# Tuning a minibinder against HslV

The starting design is a 71-residue minibinder set against the ATP-dependent protease subunit HslV from Caldicellulosiruptor bescii. Nothing here has been tested at the bench: the structures and all effects on binding are a model's predictions.

Target sequence: MFHATTIVAVKKGESVAIAGDGQVTFSQNMIMKSTAKKVRKLYNGKVLVGFAGSVADAITLCEKFEEKLEQNSGNLQKSVVELAKEWRQDKVLRRLEALMVVADKDHLFVVSGSGEVVEPDDNIAAIGSGGPYALAAARALLQSTDLSAAEIARKALEIAASICVYTNNNITVLEL

Starting design: DSEEMRRRAKRLISGDATPEELVEFLSEVPEISEEVKDELRKLAREARSMSKEEREELIYELKAFIYLLFF

Co-folded model of the target and the binder:
């Protein structure tokens, strides 16, 4: 019913940034909100998270991740592994239609509603309807420019917004 | 005022609010277009003939969206 659309995260050297657009759609084709904040800082500002997909499912996923993060004293890798394990085992959780990108200074992960955890080989994660466009743009910028992680993430979403009708230009960028 | 709206949102999310109550609250949010508000009102009326499972899913979706708007 309510869908959040596009997130991209970039890790470059010791820098990491995440960007999200502001669009939330209702009934697939109506713009419900243009300024939604789909990226957040967790654990005293040390962990970045962004979500896409069903708004309800994404919020549920994010809340459970935050619980794991607190339980593991901010250990990102342990927290995502434990979340994925619980998710795979719980019949109700397995139905969630959302994706989440999480990052700290050391790691970048994509976590899915199926309980899959992926650490990208190229330090770029992108999810949502504009995700493929943002990924391609971020990859090209990372390979060909000296732009910061935050600049790459923003520009990648701007490019995705020019292609994806579900992605707008009200971009929020957070960095560590 | 926006702090009063946050308090109302928190109360609605944590309670046993009906689809009609959740949509009525959303109708007071000025950033939501009248076209969207009209569709939400139609959905709230349709909720009366929904199955229990469909109605619970609608409440889950509406509460999550209210949460996203205010928290």
């Amino acid at each position: 019913m309510f869908h959040a659309t596009t997130i991209v995260a970039v890790k470059k050297g010791e820098s990491v940034a995440i960007a999200g657009d502001g669009q939330v759609t209702f009934s697939q084709n109506m713009i419900m909100k243009s300024t939604a904040k789909k990226v957040r800082k967790l654990y005293n500002g040390k962990v970045l998270v962004g979500f896409a997909g069903s708004v309800a499912d994404a919020i549920t996923l994010c809340e459970k991740f935050e619980e794991k993060l607190e339980q593991n004293s901010g250990n990102l890798q342990k927290s995502v592994v434990e979340l994925a394990k619980e998710w795979r085992q719980d019949k109700v959780l397995r139905r969630l239609e959302a994706l989440m990108v999480v990052a700290d200074k050391d790691h970048l992960f994509v976590v899915s509603g199926s309980g899959e955890v992926v650490e990208p080989d190229d330090n770029i994660a992108a999810i949502g309807s504009g995700g493929p466009y943002a990924l391609a743009a971020a990859r090209a910028l990372l390979q060909s420019t000296d732009l910061s992680a935050a600049e790459i993430a923003r520009k990648a979403l701007e490019i995705a917004a020019s292609i994806c009708v579900y992605t707008n230009n009200n971009i929020t960028v957070l960095e560590l | 005022d926006s702090e009063e709206m946050r308090r109302r949102a928190k109360r609605l999310i944590s309670g046993d609010a009906t689809p009609e109550e959740l949509v009525e609250f959303l109708s007071e949010v000025p950033e939501i277009s009248e076209e969207v508000k009209d569709e939400l009102r139609k959905l709230a009326r349709e909720a009366r003939s929904m199955s229990k499972e469909e109605r619970e899913e609608l409440i889950y979706e509406l509460k999550a969206f209210i949460y996203l708007l205010f928290f």

The binder's third helix rests on the target's F26, M30 and M32. Its fourth helix runs from the target's M1 and F2 across a helix bearing V55, A56 and I59. Most of this contact is nonpolar, although binder Y60 hydrogen-bonds to target D57, T60 and the backbone of A56.

Each step alters the incumbent, the leading design at that point, and is compared with it.

## E35→L

Binder E35, in the third helix, only grazes target M30. What does a leucine do here? The score is essentially level, and the incumbent stays. L35 settles against M30, a reasonable nonpolar pairing, but the added contact brings no predicted gain.

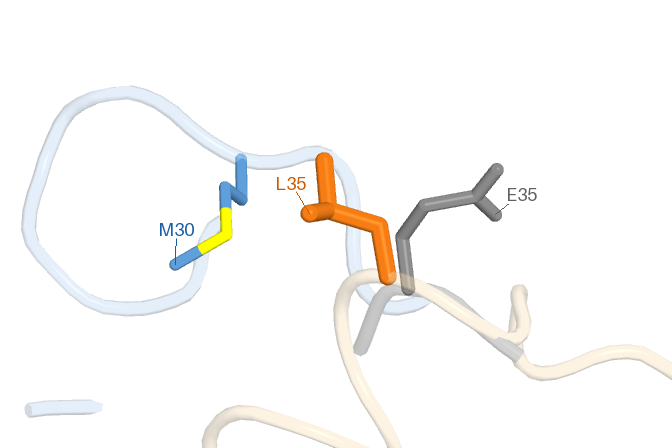
E35→L beside target M30, with the old side chain gray, the new one orange and target residues blue. Throughout, dashed lines are the polar contacts of just the one model drawn; the text counts only contacts that most of the models share.

## E39→L + L68→P

Binder E39 lies against target F26 and M30, while L68, in the fourth helix, meets target A36, F51 and V55. How does the design take leucine and proline in their places? The modelled interaction gets weaker, and the model cannot place the binder reliably. Proline disrupts helices and is the natural suspect, but the two changes are not tested apart.

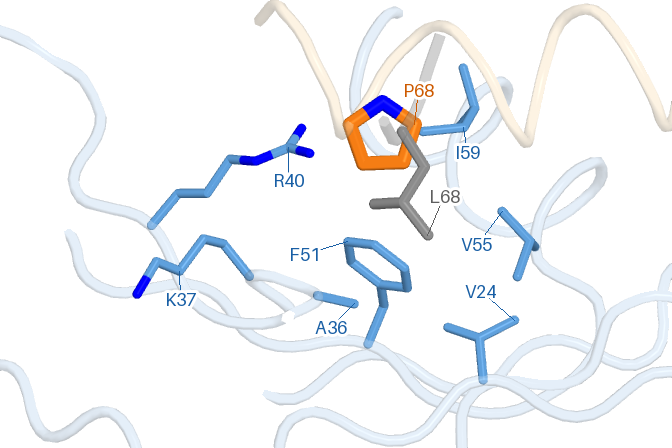
L68→P with target V24, A36, K37, R40, F51, V55 and I59.

## F71→V

The binder ends in F71, which just brushes target R40. Does swapping its ring for valine matter? Hardly at all, by the score. V71 is equally marginal beside R40, suggesting that the ring contributes little.

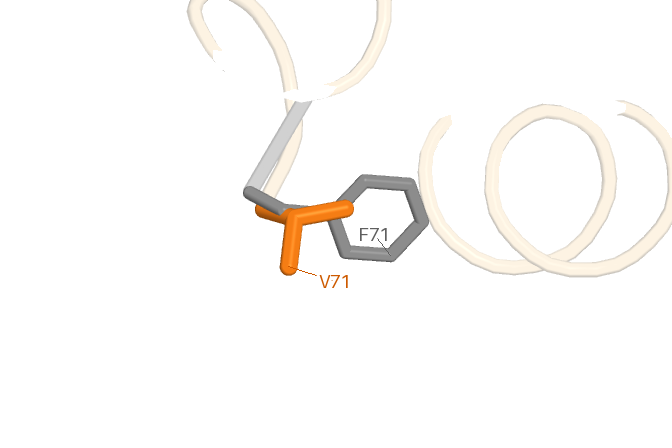
F71→V, with no target residue near enough to draw.

## E61→M

Binder E61, in the fourth helix, leans on target M1 and F2. How does methionine fare beside these nonpolar side chains? It is inferior by the score, and the binder's position becomes uncertain. The contacts offer no clear reason, though glutamate may suit the positively charged amino terminus of the target chain as modelled.

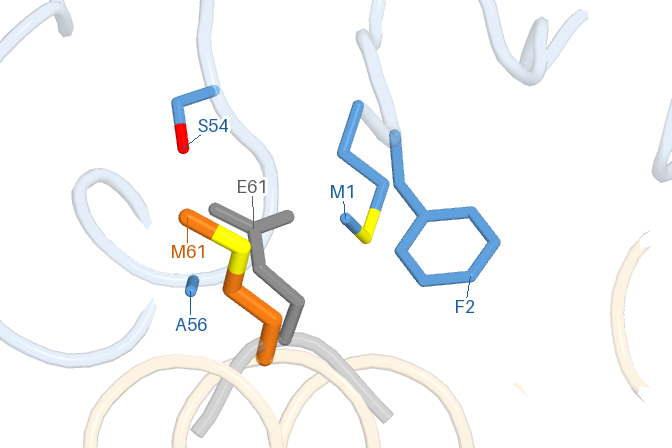
E61→M with target M1, F2, S54 and A56.

## F71→L

What if binder F71, at the fringe of target R40, becomes leucine? The modelled interaction is about the same. L71 only skims R40, as valine does, so this end of the chain seems indifferent among these nonpolar residues.

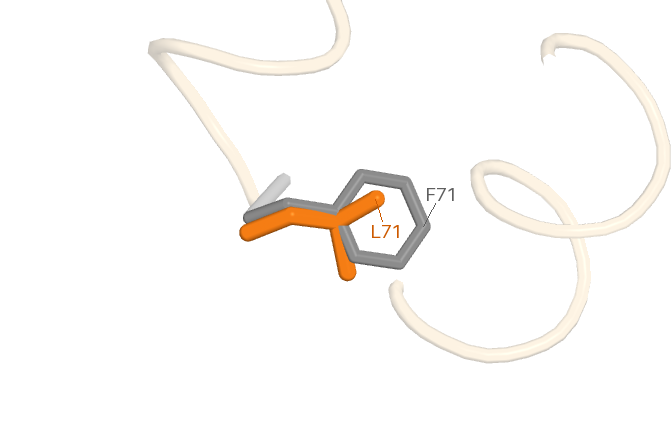
F71→L, with no target residue in drawing range.

## Y67→K

Binder Y67, in the fourth helix, rests on target I59. What comes of trading its ring for lysine? The design is superior by the score and becomes the incumbent. K67 keeps the I59 contact and adds a salt bridge to target E63. Lysine probably suits the spot because its hydrocarbon stem can cover a nonpolar neighbor while its charged tip reaches an acidic one.

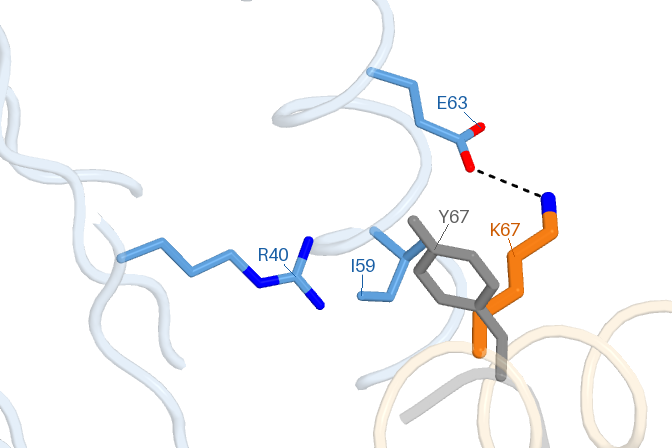
Y67→K with target R40, I59 and E63.

## A64→I

Binder A64 faces target V55, A56 and I59, where the fourth helix meets the target's helix. What happens with isoleucine against this nonpolar patch? The modelled interaction gets much weaker, and no dependable binding arrangement emerges. The likely cause is crowding, since a branched side chain could pry closely spaced helices apart.

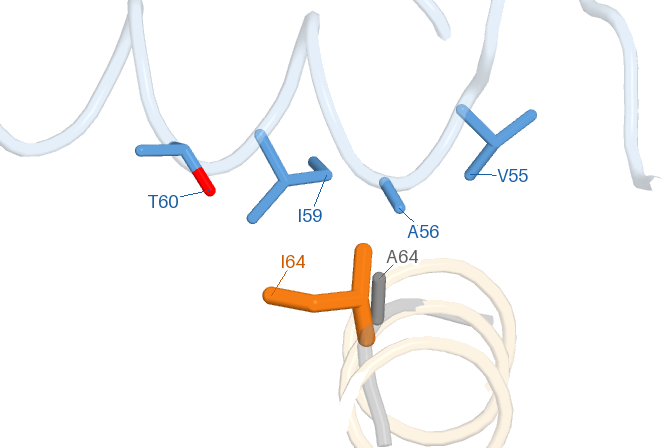
A64→I with target V55, A56, I59 and T60.

## K67→V + L68→M

Binder K67 touches target I59 and pairs with E63, and its neighbor L68 sits against target F51 and V55. How do valine and methionine compare? Together they are inferior by the score, with no trustworthy placement of the binder. Valine cannot form the salt bridge, and methionine may fit differently from leucine, so either could be responsible.

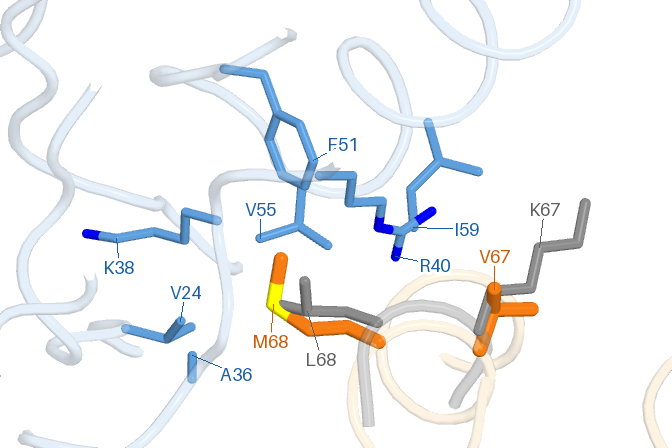
K67→V + L68→M with target V24, A36, K38, R40, F51, V55 and I59.

## A64→G

Binder A64 still presses against target V55, A56 and I59. What if glycine removes its side chain altogether? The modelled interaction gets much stronger, and this design takes over as the incumbent.

G64 makes only faint contact with those residues, while binder Y60 now also lies against target D57. Glycine usually costs a helix some stability, but here even a methyl group may keep the surfaces from settling together. That reading also fits the result with isoleucine.

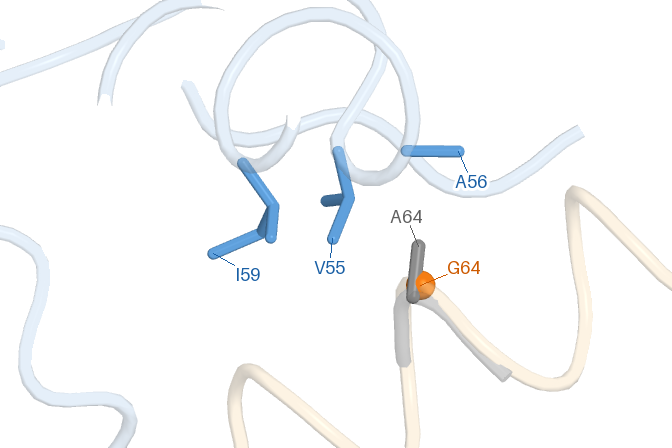
A64→G with target V55, A56 and I59.

## S33→E

Binder S33 sits in a loop and has no lasting contact with the target. Does a negative charge register there? The score barely moves, and the incumbent stands. E33 finds no partner either, and binder E39 loses touch with target F26 at no evident cost.

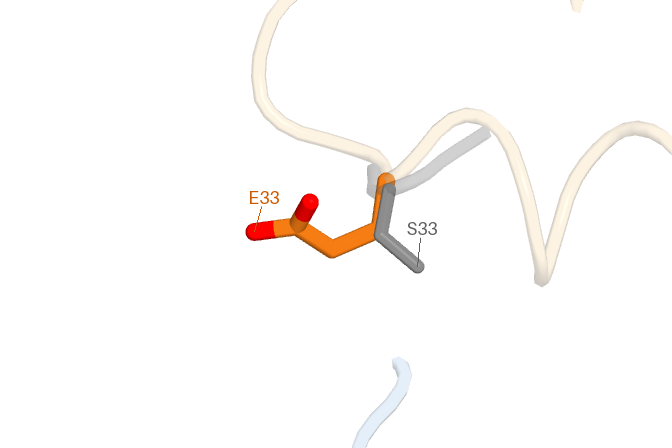
S33→E, with no target residue close enough to show.

## G15→S

Binder G15 is another loop residue without a regular partner on the target. What does serine bring? The modelled interaction is effectively unchanged. S15 also stays clear of the target, which probably explains the indifference.

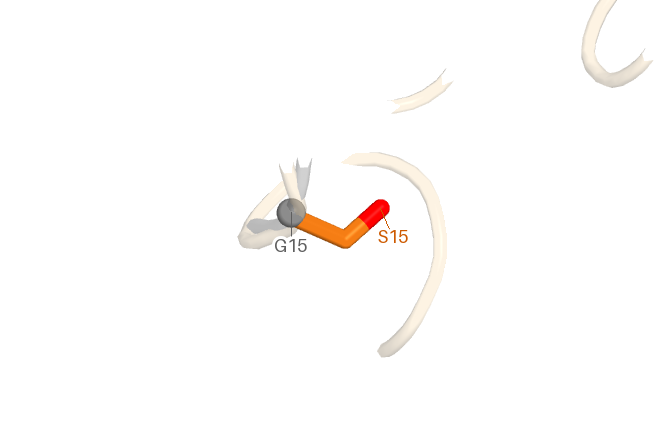
G15→S, with no target residue nearby to draw.

## L43→Y + F71→D

Binder L43, in the third helix, now contacts target M1, and F71 lightly touches target R40. Where do tyrosine and aspartate leave the design? About level by the score, so neither is kept. Y43 reaches both M1 and F26 of the target, and binder V36 also gains F26, but D71 lands near the like charge of target E63. A gain and a penalty may cancel, or both may be negligible.

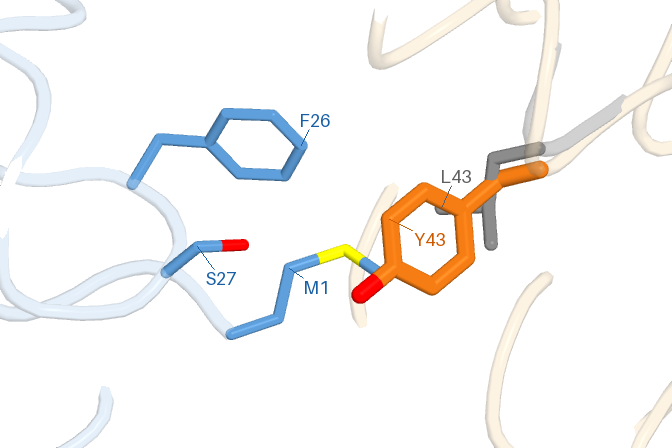
L43→Y with target M1, F26 and S27.

## E31→D + V36→A

Binder E31, in a loop, is at the edge of target K33, and V36, in the third helix, lies on target M30 and M32. What follows when both are shortened? The pair is superior by the score, and both changes enter the incumbent.

D31 nestles against target K33 and forms a salt bridge with it, while binder A36 retains only M32. Binder I32 lets go of M32, and E39 and L40 come away from F26. The charge pair is a plausible source of the gain, but the smaller alanine could also help the helix seat itself.

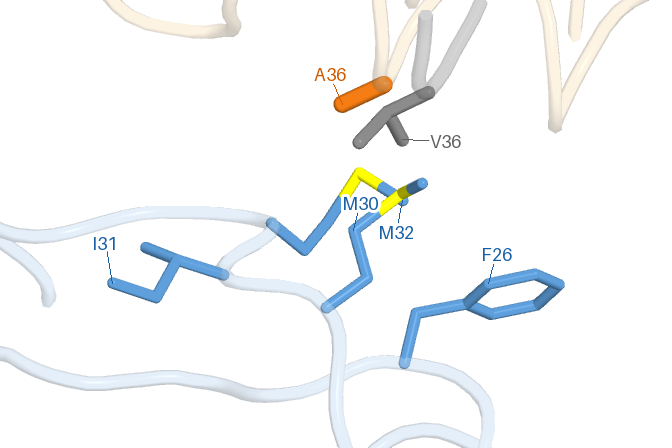
V36→A with target F26, M30, I31 and M32.

## F65→L

Binder F65, in the fourth helix, sits among target F2, V24, M32 and K33. How does leucine serve in place of the ring? The modelled interaction holds about steady, and F65 stays. L65 keeps only F2 and M32, but binder I32 regains M32, and E39 and L40 return to F26. These shifts may make up for the smaller side chain.

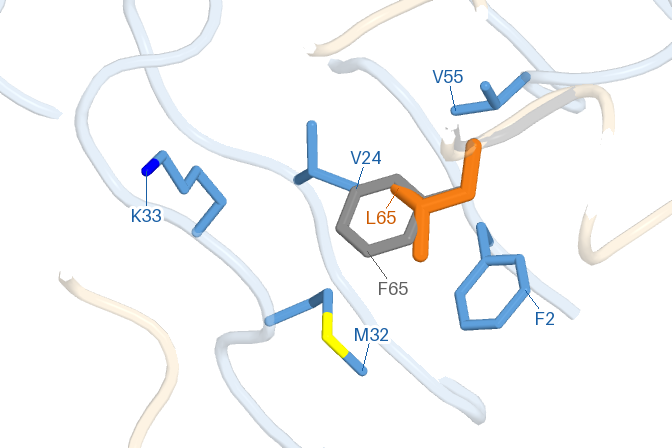
F65→L with target F2, V24, M32, K33 and V55.

## L68→R

Binder L68 is now surrounded by target A36, F51, V55 and I59. What does arginine do in this setting? The design is far inferior by the score. R68 still touches F51 and V55 but loses the others and gains no salt bridge. An unpaired charge in a nonpolar pocket is probably costly, and the earlier losses involving proline and methionine are consistent with a close fit for leucine.

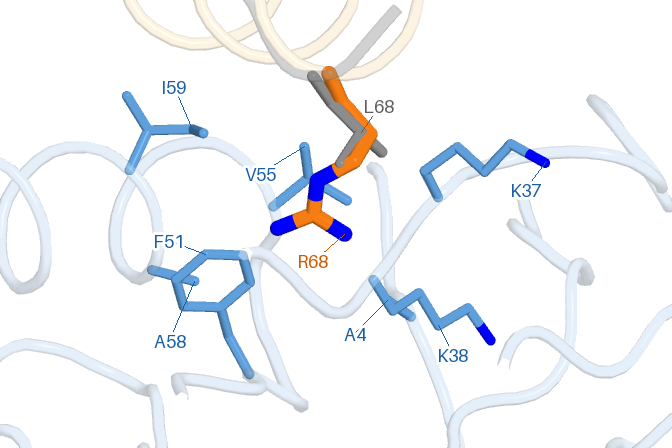
L68→R with target A4, K37, K38, F51, V55, A58 and I59.

## F65→Y

Tyrosine adds a hydroxyl to binder F65, whose ring contacts target F2, V24, M32 and K33. Which way does that tip things? The modelled interaction gets weaker. Y65 makes a hydrogen bond to the backbone of target M32 but loses K33. Leucine gives up K33 without harm, so the likelier cost is fitting a polar group into a mostly nonpolar site.

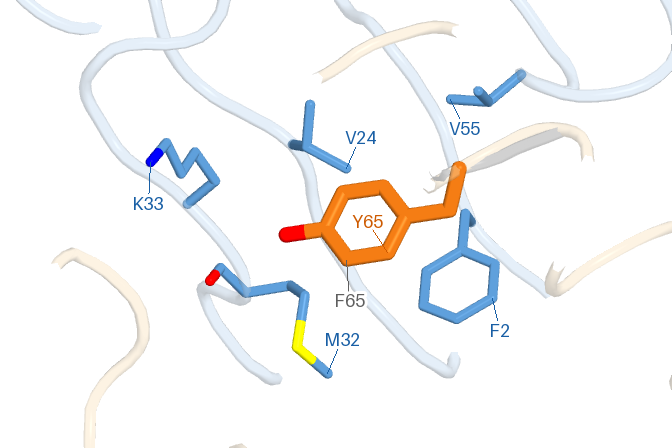
F65→Y with target F2, V24, M32, K33 and V55.

## D31→E + F71→W

Binder D31 holds its salt bridge to target K33, and the backbone of F71 now hydrogen-bonds to target R40. What is the effect of glutamate and tryptophan together? The score is little different, and the incumbent remains.

W71 spreads over a broad patch of the target that includes K38, R40, F51 and I59. Meanwhile E31 forfeits the salt bridge, binder F65 loses target K33, and L68 loses I59. These losses may offset the tryptophan, whose own worth is unresolved.

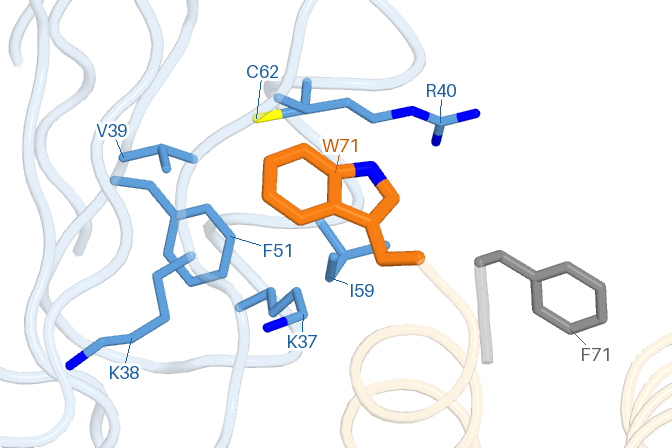
F71→W with target K37, K38, V39, R40, F51, I59 and C62.

## G64→Q

Binder G64 scarcely meets target V55, A56 and I59. How does the long, polar glutamine do there? It is inferior by the score and is not kept. Q64 lies against A56 and I59 and hydrogen-bonds to target T60, but binder Y60 loses its hydrogen bond to D57, and F65 loses K33. As with alanine and isoleucine, a side chain here seems to hinder the fit around it.

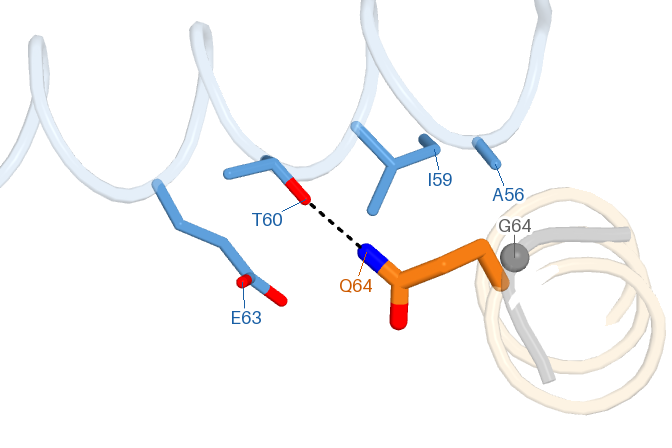
G64→Q with target A56, I59, T60 and E63.

## The resulting design and the target's preferences

The best design carries E31→D + V36→A + A64→G + Y67→K. It is far superior to the start by the score, and its interface is predicted with confidence.

Final design: DSEEMRRRAKRLISGDATPEELVEFLSEVPDISEEAKDELRKLAREARSMSKEEREELIYELKGFIKLLFF

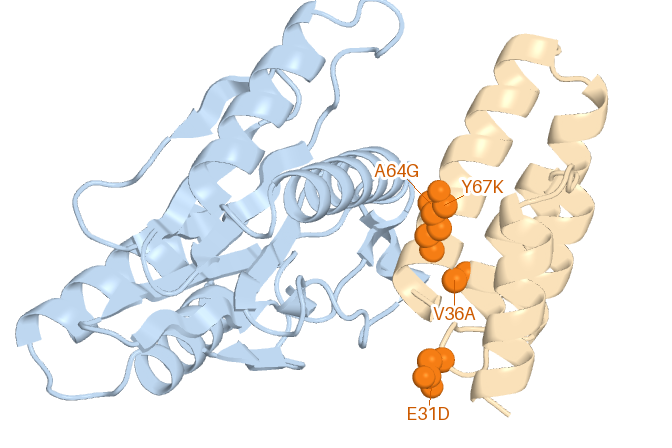
The whole final complex, with the target pale blue, the binder pale orange and side chains that differ from the start as orange spheres.

The predictions favor a fourth helix that fits closely against the target. Glycine is preferred at binder position 64, opposite target V55, A56 and I59. Position 68 favors leucine for the pocket at target F51 and V55, and position 65 takes phenylalanine or leucine against target F2 and M32. Glutamate is preferred to methionine at 61. Binder Y60 supplies hydrogen bonds, and L40, L43, L58 and L62 cover target M1, F2, F26 and M32, though only L43 among these is varied.

Around this core, the predictions favor complementary charges: lysine at binder 67 for target E63, and aspartate at 31 for target K33, the latter supported only in combination with alanine at 36. Binder positions 15, 33, 35 and 71 appear tolerant of the changes tried.

The model disfavors bulk at binder 64, arginine at 68 and tyrosine at 65, and proline within the fourth helix is suspect. On this target, an added contact or hydrogen bond seems worth little if it disturbs the fit of its neighbors.